# Nanobody Recognition of a Head-Tail Adaptor Protein

An arginine projects from a helix of the Hyphomicrobiales head-tail adaptor protein, offering a charged tip and a long aliphatic stem beside exposed hydrophobic side chains. A nanobody covering this site is varied here through successive candidates, each built on the running best and compared with it. All structures and outcomes are computed, and none rests on a measured affinity.

Target sequence: MTIGQMQELVVPEQYVAGGDDGYGNPGPGIWTGVEAWARIQPLKGSETVIAARLSGKQPVVIHLRWTPDLSDMTTAWRVRHADSGVIYDIKSVANMDEKREFLELLAERIT

Starting nanobody: QVQLVESGGRLVQTGGSLRLSCAASGDVSRIELMGWFRQAPGKEREFVAAIDRDDGSTYYADSVAGRFTISRDNAKNTVALQMNSLKPEDTAIYYCAASAKLSSINYENYWGQGTQVTVSS

Computed backbone of the complex, before any changes:
């Protein structure tokens, strides 16, 4: 994977609970994150993946360059595609070979 | 937009054969996958078979592998499902499905209205 293949602008987002309203009640939370360049590839291969695509699910692999801002990313985060607004639900996070160079996300479109 | 119309569903005897056809119309150049799902009464819709438009690869559910064959016509806008050695458990409404490219990373999905296949003992 090279940086030149990362042609999609995305926002890996974490849900952050809202502030207190002065009565001990948290306010509504927000999704927050920073922009990153990514490669998004449709997942290929097995009967299960092909059936998912035909049924209306969109499984993808998302490749991101590792940065400190993303070191805490989990499956509770999501990825928003900046140009389209499409939201991807993160199913797994892998730090390829543990060298802090790239992250590989298995994800699925939910919007 | 893409429209899918199935045909060929009918009553057949156990052990018999049947060929379903699905014609796609509209913006068909974007279609990358076509295939078949089925839904028996009281059950969830399930995958049957698919064919990749680009490389011709075929995919089958375990329950139909070796008995069903999916193929694409010369016109490239029609897919067919050849069903051999039919069993009563193959009784279902068969739906044509297509996955069409919307952008480099997104797809649209289309369904036909279904054609009834009934396999009697």

Numbering is sequential along each chain rather than by an antibody scheme, and every substitution is in the nanobody. At the start, nanobody Leu33 rests on the target's helical Ile50, Arg53 and Leu54, while the CDR3 loop extends to neighboring strands.

## The helix and the loop before it

The CDR2 substitution Tyr59→Phe leaves predicted binding about unchanged and is not kept. Phenylalanine retains the contact with target Ile50 and adds Ser46, suggesting that the hydroxyl is dispensable.

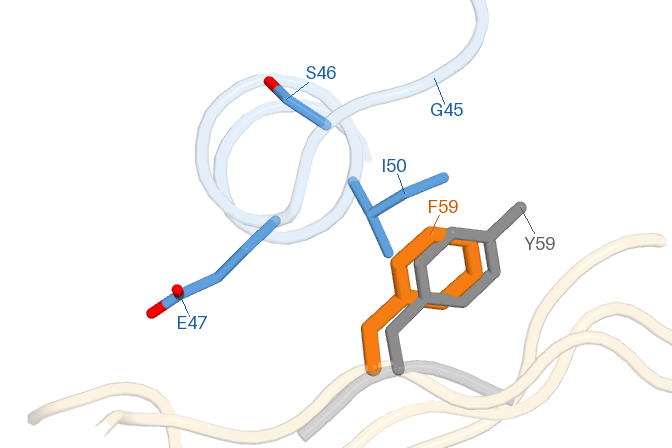
Tyr59→Phe near target Ser46 and Ile50, with the old side chain gray, the new one orange and target residues blue. Throughout, dashed lines are the polar contacts of just the one model drawn; the discussion ignores those that don't recur across predictions.

Ser99→Tyr with Asn109→Lys, both in CDR3, is predicted to weaken binding. Ser99 only grazes the target, whereas Asn109 hydrogen-bonds to the backbone of target Arg53 and Leu54. The candidate has no reliable pose, so added bulk and the loss of that amide are both possible causes.

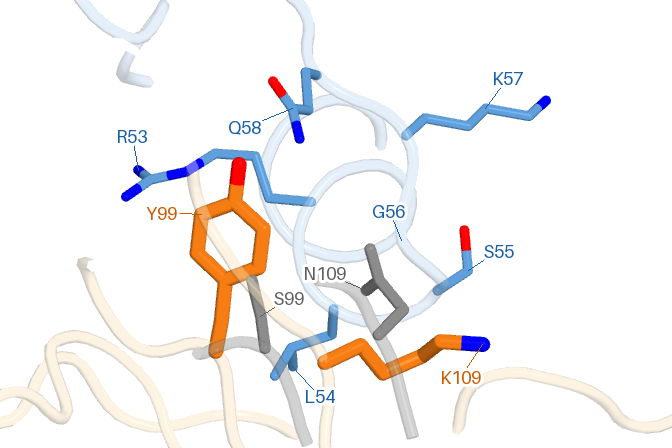
Ser99→Tyr and Asn109→Lys near target Arg53, Leu54 and Gly56.

In CDR1, Leu33→Glu with Met34→Tyr is expected to hurt. Again the model cannot place the nanobody with confidence. A carboxylate plausibly suits target Ile50 and Leu54 poorly, although the larger residue at 34 may also contribute.

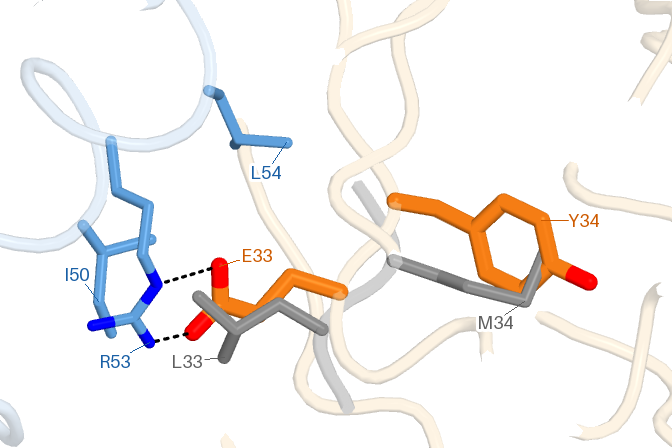
Leu33→Glu and Met34→Tyr beside target Ile50, Arg53 and Leu54.

Ser99→Ala makes no clear difference to predicted binding. Alanine settles against target Leu54, but elsewhere the nanobody loses its Glu32 salt bridge to target Arg53 and its contacts from Ser104 and Ile105 to target Glu8. The starting design remains the running best.

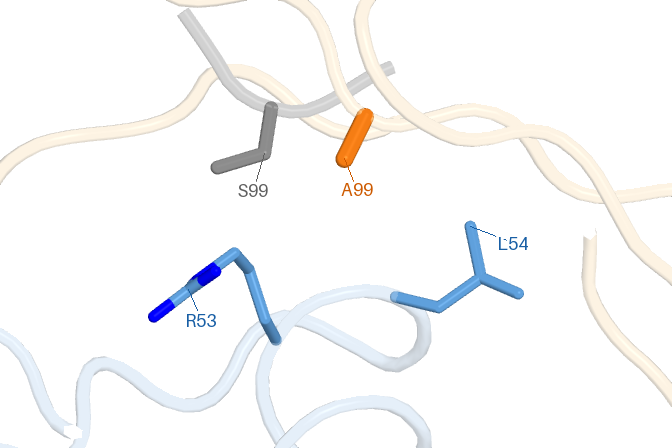
Ser99→Ala beside target Arg53 and Leu54.

A candidate combining Met34→His in CDR1 with Ala98→Val in CDR3 is more likely to bind, by the model, and becomes the running best. Both positions only brush target Leu54 before and after, so their own contacts do not explain the gain. Nanobody Ile105 newly reaches target Val86, perhaps through a shift in the loop.

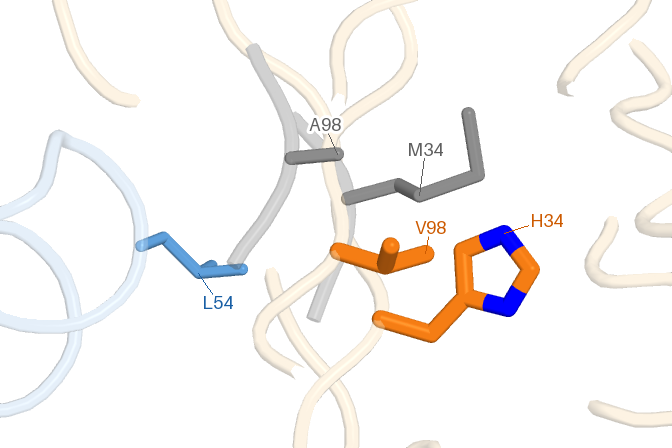
Met34→His and Ala98→Val near target Leu54.

## CDR3 and the strand surface

Ser99→Leu with Ile105→Asn is predicted to weaken binding. Leucine lies against target Arg53, but asparagine gives up isoleucine's packing on target Glu8, Ile40, His81 and Val86, making a backbone hydrogen bond to Arg109 instead. Nanobody Tyr107 also leaves target Pro42. Lost nonpolar contact is a plausible cause, though the substitutions cannot be separated.

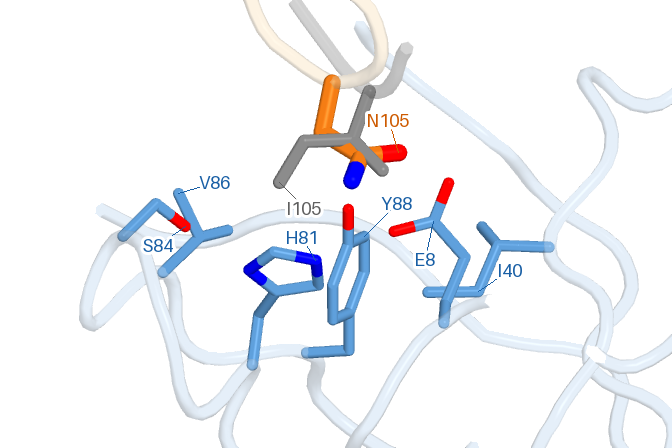
Ile105→Asn among target Glu8, Ile40, His81 and Val86.

On its own, Ile105→His is also expected to hurt. Histidine keeps target His81 and Val86 and forms hydrogen bonds to Ser84 and, through the backbone, Tyr88, but loses Glu8 and Ile40. The ring may fit this surface less well than a compact, branched side chain.

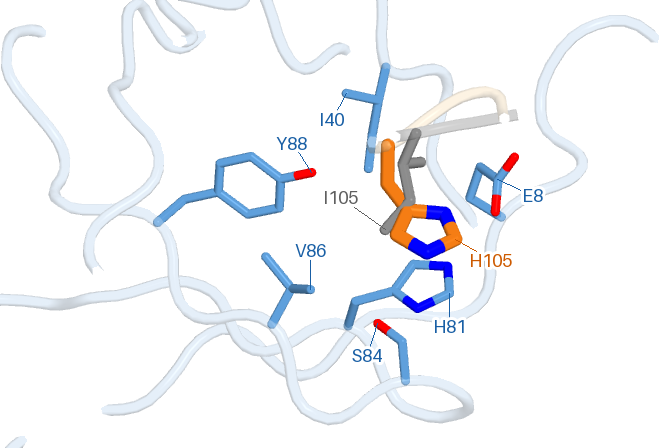
Ile105→His near target His81, Ser84, Val86 and Tyr88.

## Contacts along the helix and its flanks

With Asp52→Ile and Tyr59→Asn in CDR2, the nanobody is far less likely to bind, by the model, and no dependable pose emerges. The pair removes an acid close to target Lys44 and a ring that covers target Ser46, Glu47 and Ile50 in the running best. Either loss could matter.

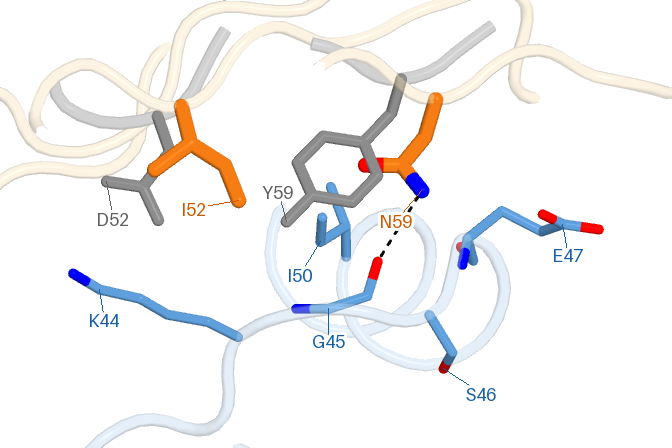
Asp52→Ile and Tyr59→Asn near target Lys44, Ser46, Glu47 and Ile50.

Glu32→Tyr in CDR1, together with Val98→Phe, is predicted to weaken binding. Tyrosine hydrogen-bonds to target Arg53, which Glu32 now only skims, and Phe98 stays at the margin of target Leu54. However, nanobody Ile105 loses target Glu8 and Ile40, and Tyr107 trades its backbone hydrogen bond to target Gln58 for packing. The added bulk may displace CDR3.

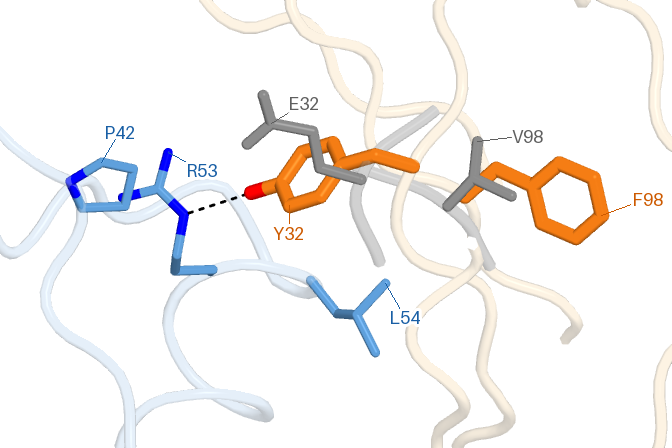
Glu32→Tyr and Val98→Phe near target Arg53 and Leu54.

Tyr59→Gly with Ile105→Leu is expected to hurt badly, and the pose becomes uncertain. Glycine removes the ring beside target Ile50, while leucine moves the branch point of the side chain facing the strands. Their separate costs are unknown.

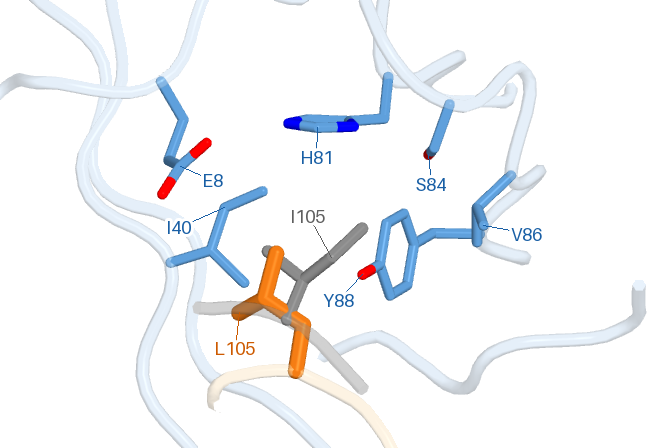
Ile105→Leu facing target Glu8, Ile40, His81 and Val86.

Leu33→Val with Asp52→Ser leaves the nanobody less likely to bind, by the model. The shorter valine keeps target Leu54 but misses Ile50 and Arg53, and serine makes no lasting contact. Nanobody Ile105 also loses target Val86. Reduced coverage of the helix is one likely cost.

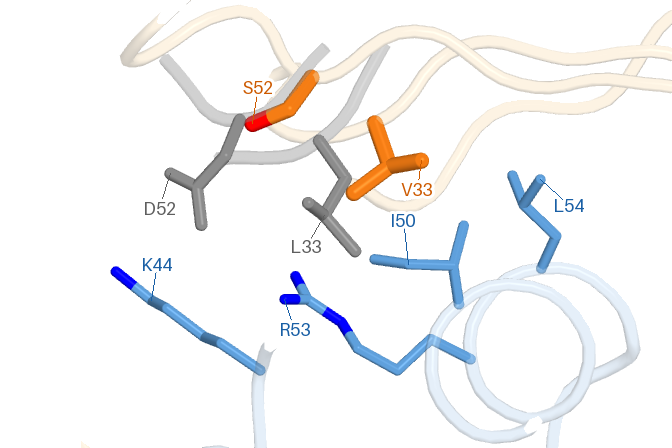
Leu33→Val and Asp52→Ser near target Lys44, Ile50, Arg53 and Leu54.

Arg30→Ile in CDR1 with Ile105→Thr is predicted to strengthen binding, and both enter the running best. Position 30 has no stable target contact in either form. Threonine, branched at the β-carbon like isoleucine, keeps target His81 and Val86 and adds a backbone hydrogen bond to Arg109, while releasing Glu8 and Ile40. Nanobody Tyr107 gains packing on target Gln58, and Trp111 leaves target Ser55. Neither substitution can be credited alone.

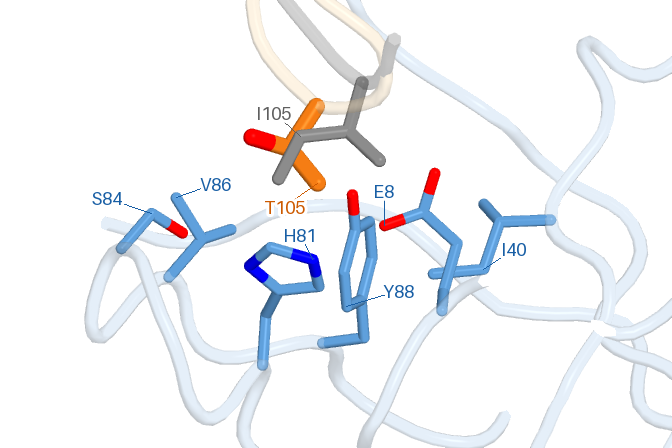
Ile105→Thr near target Ile40, His81, Ser84 and Val86.

## The hydrophobic face of the helix

Leu33→Ile with Asn106→Gly in CDR3 is expected to hurt. Isoleucine preserves leucine's contacts with target Ile50, Arg53 and Leu54, whereas glycine forfeits the hydrogen bond to target Arg109. That bond is the more visible loss, although isoleucine's shape could also count.

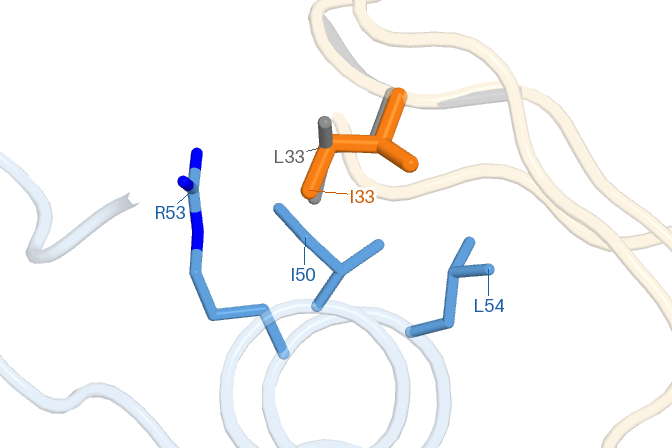
Leu33→Ile against target Ile50, Arg53 and Leu54.

By itself, Leu33→Thr is predicted to weaken binding greatly. Threonine hydrogen-bonds to target Arg53 and still meets Leu54, but no longer covers Ile50. Elsewhere, nanobody Glu32 loses the salt bridge to Arg53 that it makes in this running best, and Thr105 loses target Val86. A polar contact apparently cannot replace leucine's hydrophobic reach.

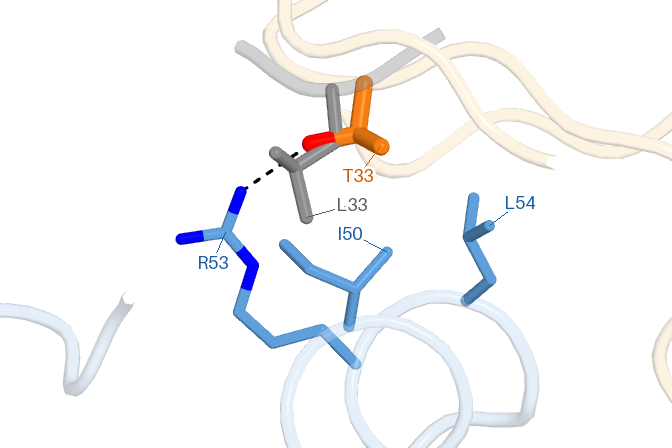
Leu33→Thr beside target Ile50, Arg53 and Leu54.

A candidate carrying Leu33→Arg and, in CDR3, Tyr107→Val is much less likely to bind, by the model. It lacks a trustworthy pose, so any explanation is tentative. Arginine would put positive charge near target Arg53, and valine removes the ring that rests on target Pro42 and Gln58.

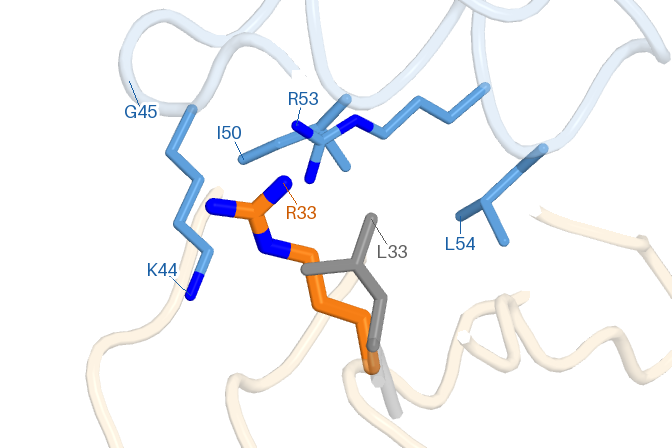
Leu33→Arg near target Ile50, Arg53 and Leu54.

## The helix end and the edges of the site

Ser99→Gln is expected to help and joins the running best. Where serine rests on target Leu54, glutamine lies along Arg53, hydrogen-bonding to its side chain and to the backbone of Arg53 and Lys57. Nanobody Phe47 and Tyr59 also gain contact with target Glu47 and Gly45, respectively. A flexible arm ending in an amide seems to supply a mix of reach and polarity that alanine, leucine and tyrosine lack.

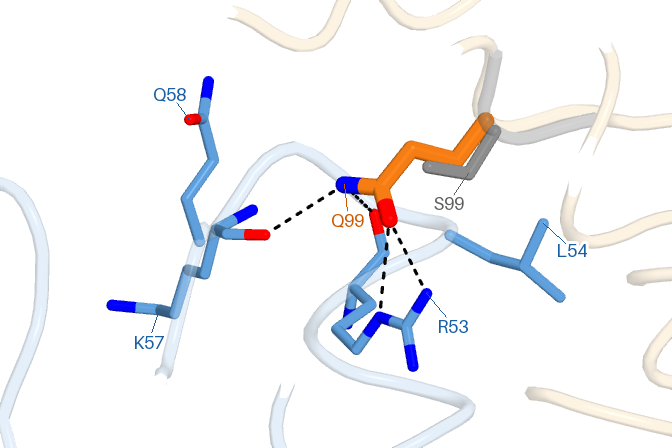
Ser99→Gln near target Arg53, Leu54 and Lys57.

Asp55→Ile in CDR2 with Tyr107→Trp is predicted to weaken binding. Tryptophan keeps tyrosine's contacts with target Pro42 and Gln58. Isoleucine, however, loses the salt bridge to target Lys44, and nanobody Asp52 loses its own bridge to that lysine. Disrupted charge pairing is the likelier cause, though it is not isolated.

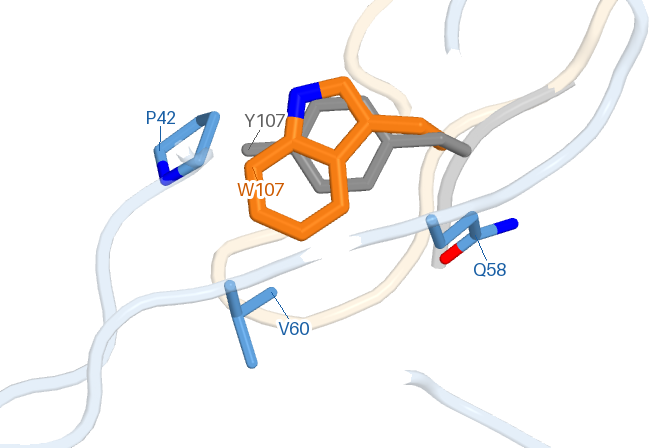
Tyr107→Trp beside target Pro42 and Gln58.

The CDR3 substitution Ser104→Ala has little effect on predicted binding and is not carried forward. Packing replaces the hydrogen bond to target Glu8, and nanobody Thr105 loses a hydrogen bond to target Ser84. Neither bond appears essential.

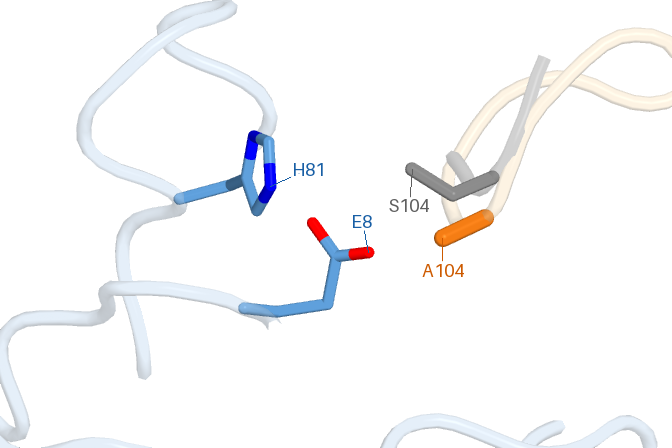
Ser104→Ala near target Glu8 and His81.

## The assembled interface

The best design overall carries Arg30→Ile, Met34→His, Ala98→Val, Ser99→Gln and Ile105→Thr. It is far more likely to bind than the start, by the model, although its predicted interface is only moderately confident.

Final nanobody: QVQLVESGGRLVQTGGSLRLSCAASGDVSIIELHGWFRQAPGKEREFVAAIDRDDGSTYYADSVAGRFTISRDNAKNTVALQMNSLKPEDTAIYYCAVQAKLSSTNYENYWGQGTQVTVSS

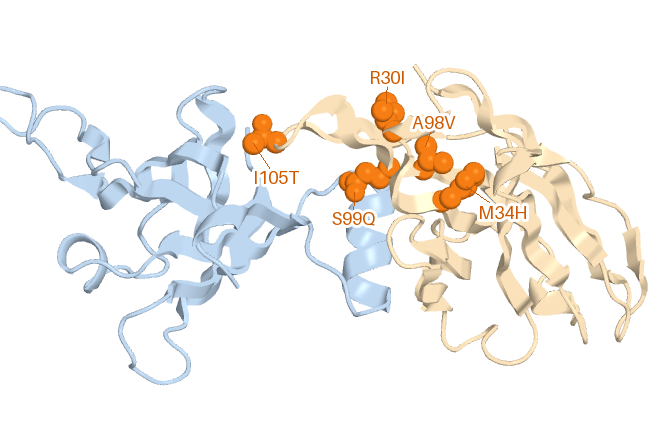
The final complex, with the target pale blue, the nanobody pale orange and side chains that differ from the start as orange spheres.

On the helix, the predictions favor leucine at nanobody position 33 to span target Ile50, Arg53 and Leu54, and an aromatic ring at 59 beside Ile50. Framework Phe37 and Phe47, never varied, add cover around target Ala51. At the helix end they favor amides, with Gln99 and Asn109 engaging the target backbone and Gln99 also holding the Arg53 side chain.

On the flanks, the favored design sets CDR2 Asp52, Asp54 and Asp55 around target Lys44, and the ring of Tyr107 against target Pro42 and Gln58. It places a small β-branched residue at 105 on target His81 and Val86, and Asn106 at target Arg109. Position 104 accepts serine or alanine.

The predictions argue most directly against threonine at 33 and histidine at 105. Less certainly, because the evidence comes from paired substitutions, they disfavor short or charged residues at 33, bulky hydrophobic residues at 98 or 99, and removal of the ring at 59 or the acids facing target Lys44. A new hydrogen bond is not expected to help reliably when it costs existing packing.